# Designing a minibinder against a Chthonomonadetes dioxygenase ferredoxin subunit

The target is the bifunctional 3-phenylpropionate/cinnamic acid dioxygenase ferredoxin subunit from Chthonomonadetes.

Target sequence: MRKRYHEVARVGDVPPGTGIPIALPGDPECVLYCTEAGEHFASTALCPHQNERLDRGRLEGCEVVCRRHHLRFDLRTGDCTNAGGYWLRTLDVKVEGGSILVGVWEDD

Starting binder: QLRIIDVYYRDIRKYPRALLDYLKNGPRNGIVYKVYDKNGRPLSFRELDRLMERLAAEMRRAAAA

The two are predicted to dock like this:
């Protein structure tokens, strides 16, 4: 098993302070975020509580806030910062040239 | 209902496939892995991902030797 990177967007495609939906092999519903500071993050799209879409929530610093029950997830770690028993699956993001790439674990 | 399986530092290298499958697919059958570093501090999901990337690369190199 190996992590492989896929281009999902170009630099500038994600307005700062927002997330946009993206699709990846094996993960058809993900979100690519850009913070107000210009950092990029990625996660699965559905809040683990009740499957509310996180691209429709608020981005506050490096935390996404689900709009339904306001669970907060630190995109740097995947941790839920205001409740126990919830975790957000995150994916590595890197920027190379004008490309935004997301890492996916794939079988060899 | 989620079930937490604790994986301590000394045991990480014993279950590489299970941890990699967890990183790839998220929880299956309600199972969440909580993994700890050598100081007993829980790893975040991203810290585990990076650790397993290094471990997977080490395992591939050893198999090619």

All structures here are computed, and the binding outcomes are predictions drawn from them, not measurements.

## 1. Lys24Arg, Phe45Asn

Once Lys24Arg and Phe45Asn are in the binder, predicted affinity is far lower than for the parent, which is the starting design until a mutant beats it. Binder Lys24 lies against target Met1 and Trp105, hydrogen-bonds to Arg89 through backbone and pairs with Asp107. Binder Phe45 rests on target Arg89 and shares a backbone hydrogen bond with Thr77. The mutant cannot be placed reliably, perhaps because Asn lacks the ring's nonpolar surface.

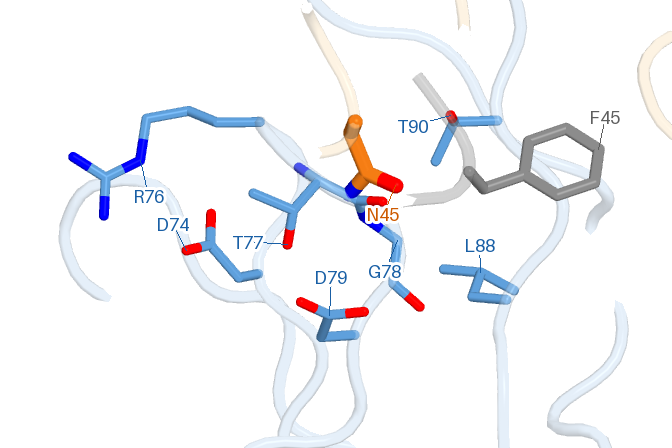
Phe45Asn overlaid on the parent pose near target Arg76, Thr77 and Thr90, with the old side chain gray, the new one orange and target residues blue. Each close-up shows one of several predicted models, with close polar atoms joined by dashes; the text follows the consensus of the predictions, so the two can differ.

## 2. Asp21Val, Asp49Leu

Per the model, Asp21Val with Asp49Leu probably impairs recognition severely. Binder Asp21 only grazes target Met1, but Asp49, on helix 3, forms a salt bridge with target Lys3 and a hydrogen bond with Trp105. Leucine can make neither, which may be why no clear pose emerges.

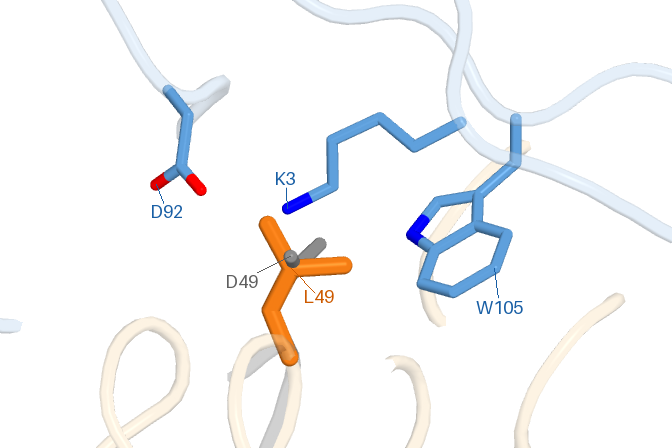
Asp49Leu overlaid on the parent pose, with target Lys3, Asp92 and Trp105.

## 3. Phe45Asp, Glu53Ala

For Phe45Asp with Glu53Ala, the predicted call is greatly reduced binding. Binder Glu53 pairs with target Lys3 and leans on Trp105; alanine lacks that charge and reach. The Phe45 ring goes too, so either loss could explain the uncertain docking.

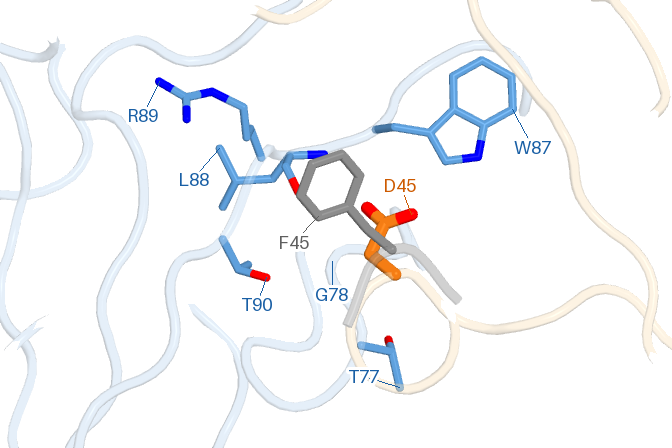
Phe45Asp overlaid on the parent pose, with target Thr77, Arg89 and Thr90.

## 4. Leu2Lys, Asp49Gln, Ala56Asp

Set against the parent, the Leu2Lys, Asp49Gln, Ala56Asp mutant is far inferior in predicted binding, with no dependable pose. Binder Leu2 only brushes target Gly85 and Trp87. The likelier costs are neutralizing Asp49 beside target Lys3 and putting a charge where Ala56 meets target Trp105.

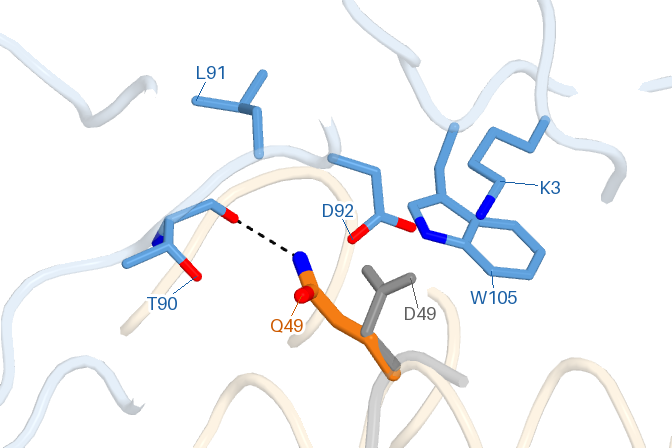
Asp49Gln with target Lys3, Asp92 and Trp105.

## 5. Leu20Lys, Gly26Val, Arg60His

Leu20Lys, Gly26Val and Arg60His together give a large predicted regression, and the complex is unresolved. Binder Leu20, on helix 2, covers target Met1 and Trp105, a greasy spot that seems ill suited to lysine. Histidine may not reach the target Met1 backbone as Arg60 does. Binder Gly26 hardly meets target Arg89.

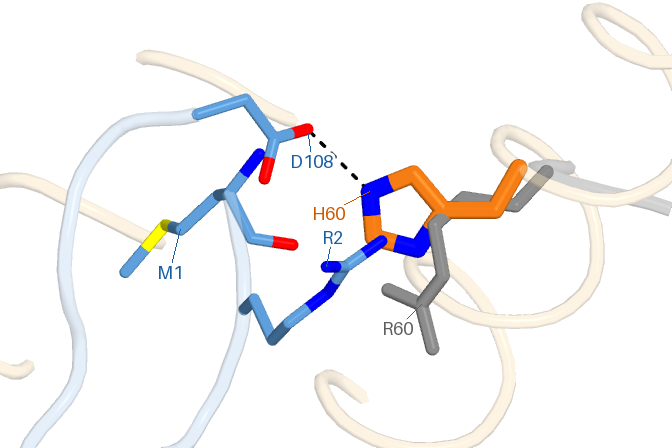
Arg60His with target Met1, Arg2 and Asp108.

## 6. Gly26Asp, Phe45Tyr

The Gly26Asp, Phe45Tyr mutant is predicted to lower affinity sharply and has no trustworthy pose. Tyrosine keeps the ring that meets target Arg89, so lost bulk is not the explanation. Its hydroxyl may fit poorly, or the binder loop may need glycine's flexibility at position 26.

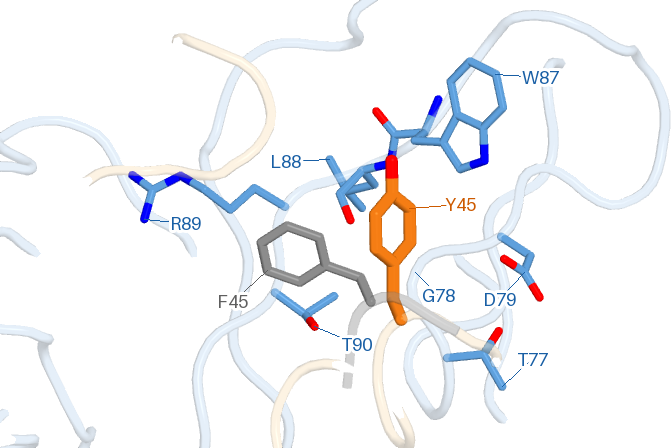
Phe45Tyr overlaid on the parent pose, with target Thr77, Asp79 and Arg89.

## 7. Leu20Glu, Glu53Arg

With Leu20Glu and Glu53Arg in place, expected affinity is much lower. The first brings charge to the nonpolar contact with target Met1 and Trp105; the second turns target Lys3's partner positive. Both are plausible reasons why the mutant finds no settled position.

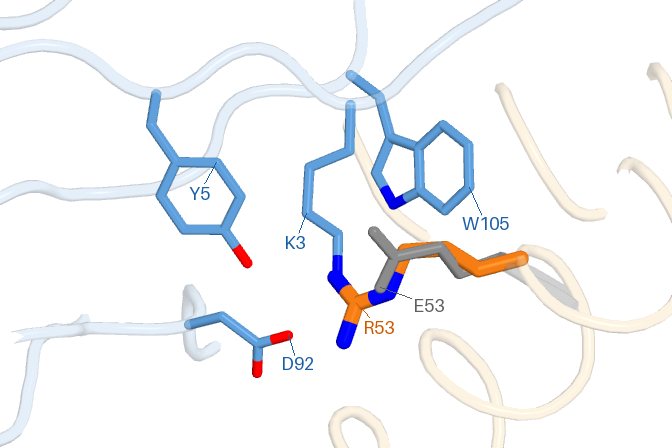
Glu53Arg overlaid on the parent pose, with target Lys3, Asp92 and Trp105.

## 8. Glu53Gln, Ala56Ile, Arg60Gln

According to the model, Glu53Gln, Ala56Ile and Arg60Gln probably impair recognition. Gln53 cannot form a salt bridge with target Lys3, Ile56 may crowd target Trp105, and Gln60 shortens the reach toward target Met1. Without a reliable pose, these remain guesses.

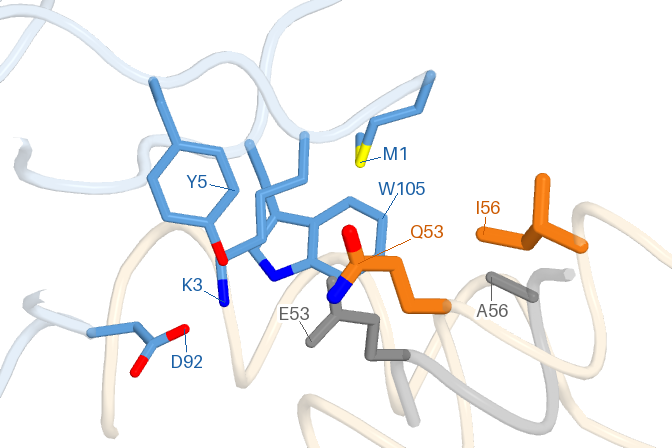
Glu53Gln and Ala56Ile with target Met1, Lys3 and Trp105.

## 9. Leu2Tyr, Leu20Arg, Ala56Leu

The predicted call on Leu2Tyr, Leu20Arg and Ala56Leu is reduced binding, with uncertain placement. Binder positions 20 and 56 both face target Trp105, and the added charge or bulk may disturb that fit. Tyr2 replaces a residue with only glancing contacts.

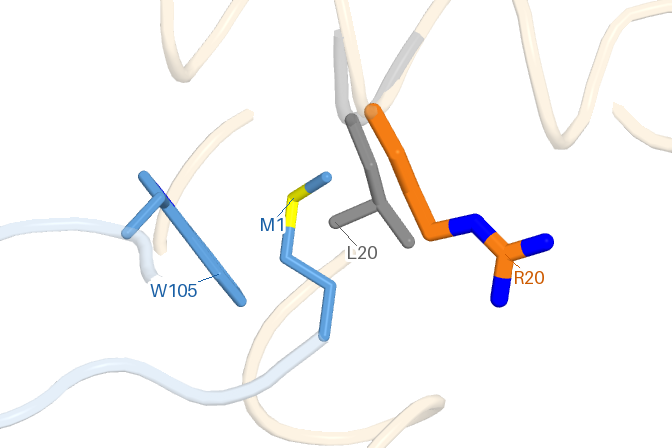
Leu20Arg overlaid on the parent pose, with target Met1 and Trp105.

## 10. Lys24Leu, Arg50Glu

Compared with the parent, the Lys24Leu, Arg50Glu mutant has inferior predicted binding and no firm pose. Binder Lys24 and Arg50 pair with target Asp107 and Asp92, respectively. Neither replacement can do that, and Glu50 would probably repel its former partner.

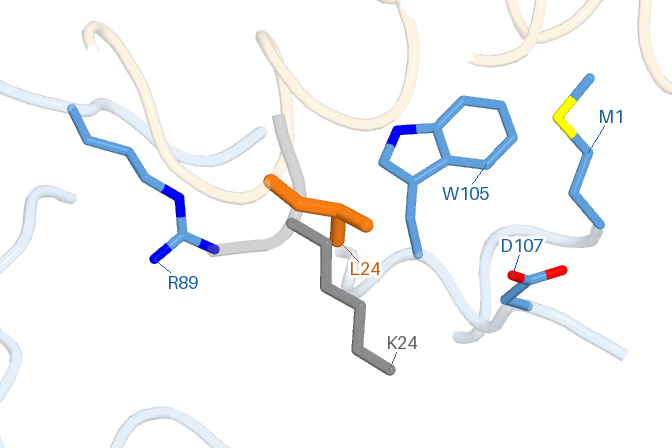
Lys24Leu with target Met1, Arg89, Trp105 and Asp107.

## 11. Asp49Ala, Ala56Gly

Asp49Ala with Ala56Gly is a steep predicted regression that leaves the docking unclear. Both trim helix 3 where it faces target Trp105, and Ala49 also lacks the charge for target Lys3. Glycine may additionally loosen the helix.

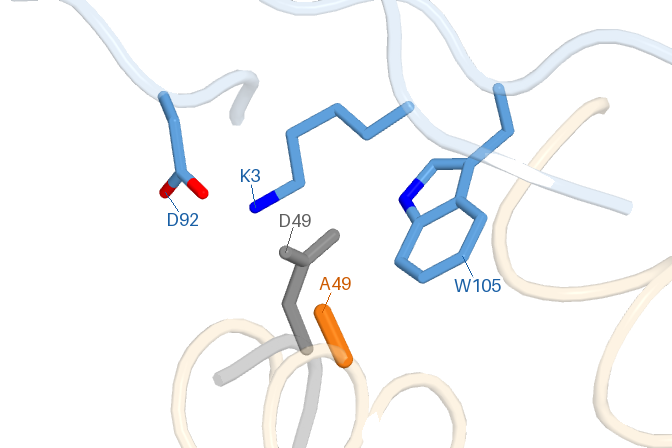
Asp49Ala with target Lys3, Asp92 and Trp105.

## 12. Arg17Ile, Arg46Tyr, Met52Val

The Arg17Ile, Arg46Tyr, Met52Val mutant is classed by the model as strongly affinity-lowering, without a convincing pose. Binder Arg17 and Met52 only skim the target. Arg46 is the main suspect, since it lies along target Arg76, Thr77 and Thr90 and forms a salt bridge with Asp92 that tyrosine cannot replace.

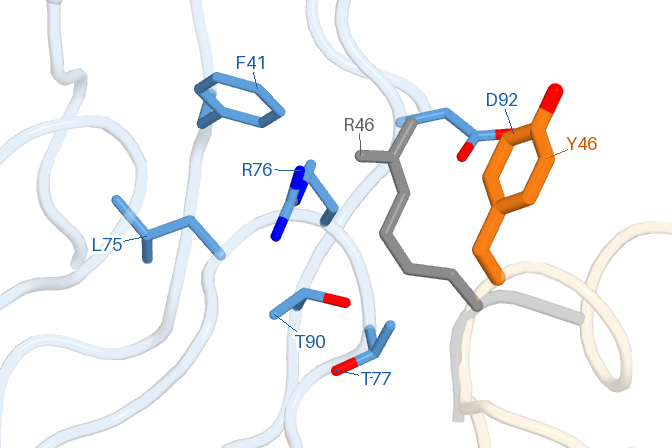
Arg46Tyr overlaid on the parent pose, with target Arg76, Thr77, Thr90 and Asp92.

## 13. Asp6Asn, Asp21Glu, Pro27Ala

Once Asp6Asn, Asp21Glu and Pro27Ala are in, predicted affinity is far higher, and this becomes the parent. Binder Ala27 now rests on target Trp87, whereas proline had no steady contact. Binder Tyr22 joins it there, Leu2 reaches target Tyr86, and Lys34 pairs with target Asp79, although Arg46 leaves target Arg76 and Thr90.

Better coverage of target Trp87 is a plausible explanation, but no change is isolated. Binder position 6 has no steady contact before or after, and Glu21 sits near the like-charged target Asp107, which does not explain a gain.

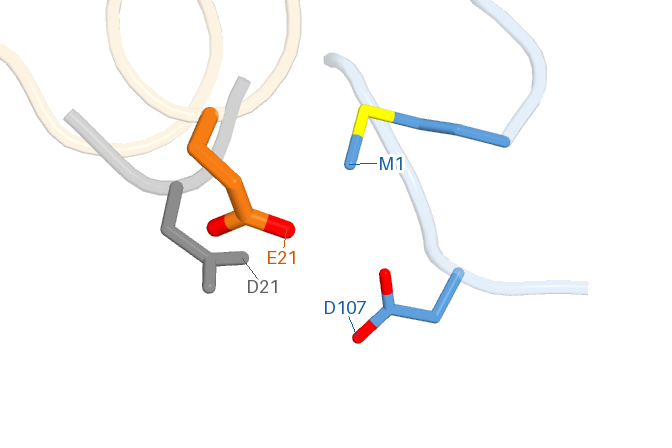
Asp21Glu with target Met1 and Asp107.

## 14. Glu21Asp, Ala27Gly

Per the model, Glu21Asp with Ala27Gly probably weakens recognition, so the parent stays. Binder Asp21 is clear of target Asp107, but Gly27 loses target Trp87, and Tyr22 trades its packing on that ring for a hydrogen bond. Binder Leu2 and Lys24 also slip off target Tyr86 and Met1, respectively. New polar contacts, including a salt bridge from binder Arg28 to target Asp27, apparently do not compensate.

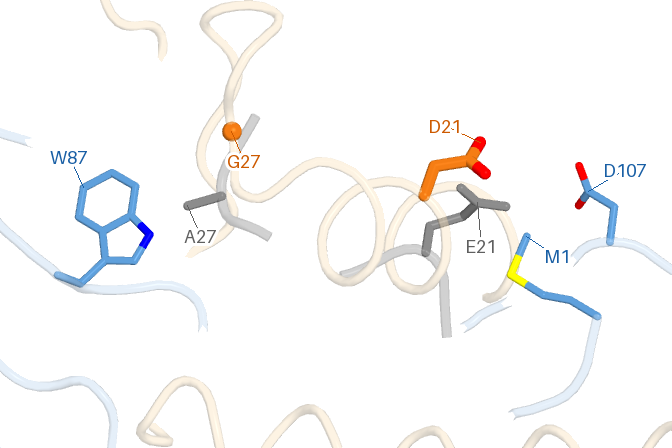
Glu21Asp and Ala27Gly with target Met1, Trp87 and Asp107.

## 15. Lys24Glu, Arg50Met, Glu53Gly

For Lys24Glu, Arg50Met and Glu53Gly, the prediction is much weaker binding and no credible pose. The changes remove the binder's charge partners for target Asp107, Asp92 and Lys3, respectively. Met50 also cannot reproduce the hydrogen bond that Arg50 makes to the target Val93 backbone in this parent.

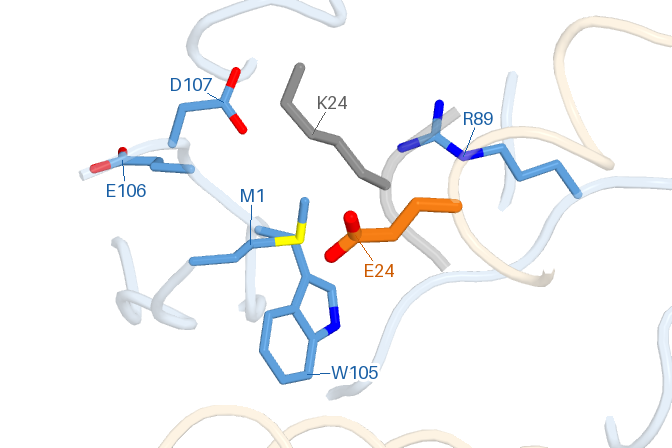
Lys24Glu overlaid on the parent pose, with target Met1, Trp105 and Asp107.

## 16. Tyr22Phe, Asn29Asp

Set against the parent, the Tyr22Phe, Asn29Asp mutant is superior in predicted binding, and both changes carry forward. Binder Phe22 lies against target Trp87 just as tyrosine did, while loop position 29 has no steady contact either way. Dropping the hydroxyl may suit that aromatic contact, but the contacts themselves do not explain the gain.

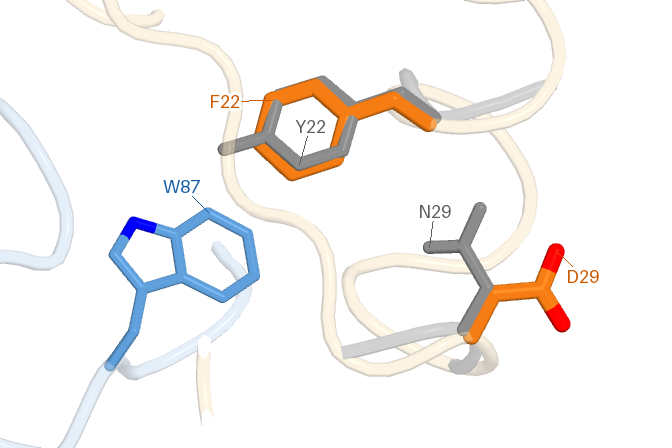
Tyr22Phe and Asn29Asp with target Trp87.

## 17. Ser44Ala, Arg50Asn, Arg60Glu

Ser44Ala, Arg50Asn and Arg60Glu amount to a large predicted regression from the new parent, with the pose in doubt. Binder Ser44 scarcely reaches target Arg76, so the arginines probably matter more. Asn50 lacks the charge and length to engage target Asp92 and Val93. Glu60 could attract target Arg2, but its side chain cannot donate a hydrogen bond to the Met1 backbone.

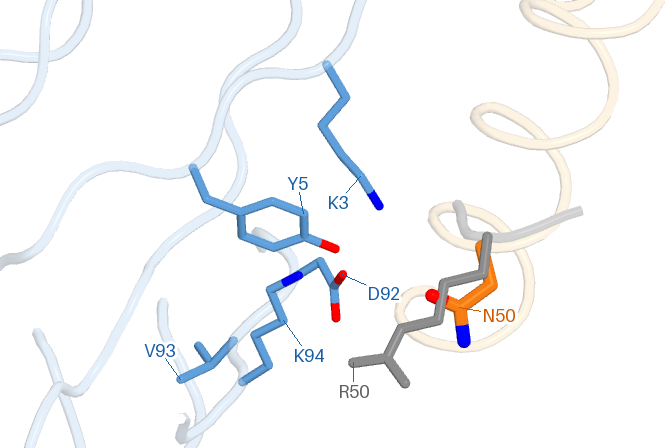
Arg50Asn overlaid on the parent pose, with target Lys3, Asp92 and Val93.

## 18. Leu2Tyr, Asp49Asn

The Leu2Tyr, Asp49Asn mutant is predicted to be strongly affinity-lowering. Binder Tyr2 keeps target Tyr86 and Trp87 but loses Gly85. Asn49 still hydrogen-bonds to target Trp105, yet no longer packs against it, and the salt bridge to Lys3 becomes a hydrogen bond. Binder Arg50 also loses its bonds to target Asp92 and Val93, suggesting that Asp49's charge helps organize this polar network.

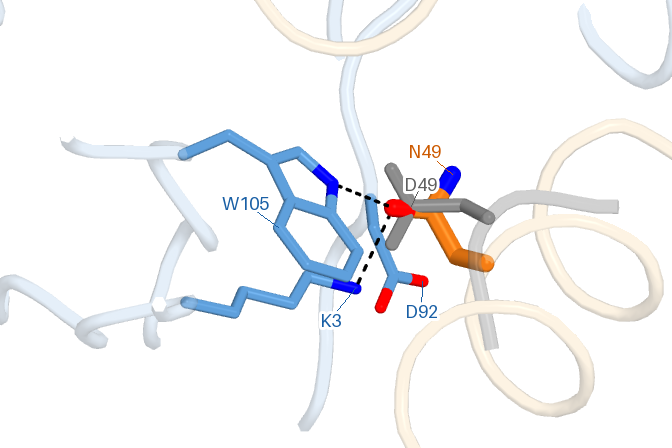
Asp49Asn with target Lys3, Asp92 and Trp105.

## 19. Leu20Gln, Leu23Ile, Glu53Leu

With Leu20Gln, Leu23Ile and Glu53Leu, expected affinity is far lower than the parent's. Binder Gln20 keeps target Met1 but loses Trp105, which Ile23 and Leu53 still touch. Leu53 gives up target Lys3, while binder Arg50 loses its salt bridge to target Asp92 and Arg46 its bond to the target His40 backbone. Nonpolar contact at position 53 seems a poor substitute for the charge pair.

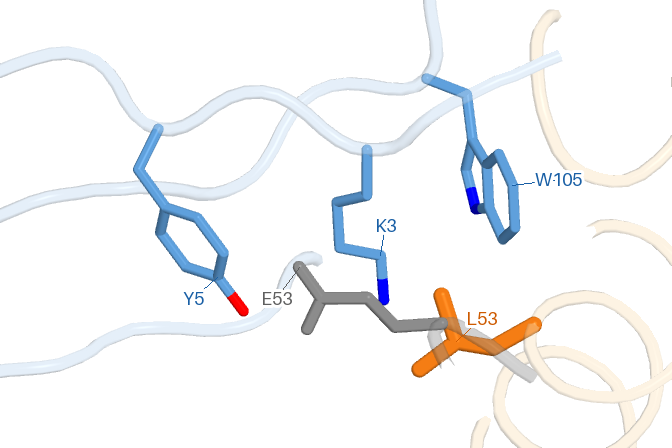
Glu53Leu with target Lys3, Tyr5 and Trp105.

## What the predictions favor

The best design is mutant 16, predicted to bind far better than the start. It carries Asp6Asn, Asp21Glu, Tyr22Phe, Pro27Ala and Asn29Asp.

Final binder: QLRIINVYYRDIRKYPRALLEFLKNGARDGIVYKVYDKNGRPLSFRELDRLMERLAAEMRRAAAA

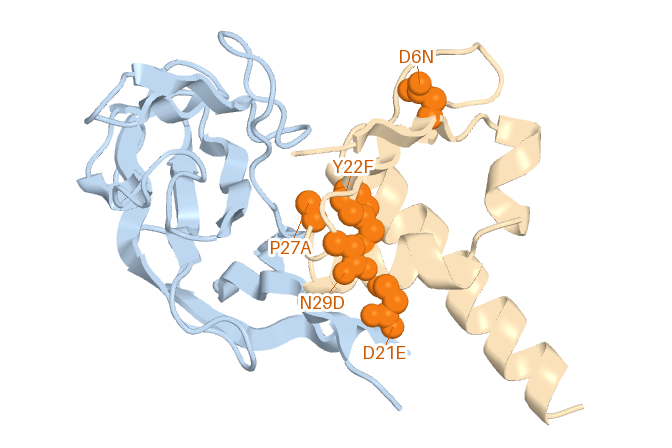
The final complex, with the target pale blue, the binder pale orange and side chains that differ from the start as orange spheres.

The predictions favor nonpolar cover for both target tryptophans. Binder Leu20, Leu23, Met52 and the small Ala56 surround Trp105, while Leu2, Phe22, Ala27 and Val32 meet Trp87. Binder Phe45 adds a ring against target Thr90 and Leu91.

They also favor matched charges: acidic binder residues at 49 and 53 for target Lys3, arginines at 46 and 50 for target Asp92, and lysines at 24 and 34 for target Asp107 and Asp79. Binder Arg60 supplies a hydrogen bond to the target Met1 backbone.

Because every mutant combines changes, the cautions are inferences. The models argue against neutralizing or reversing those paired charges, putting polar residues at binder position 20, resizing Ala56 or trimming Ala27 to glycine. Even the conservative Lys24Arg, Phe45Tyr and Asp49Asn appear only in mutants with much weaker predicted binding.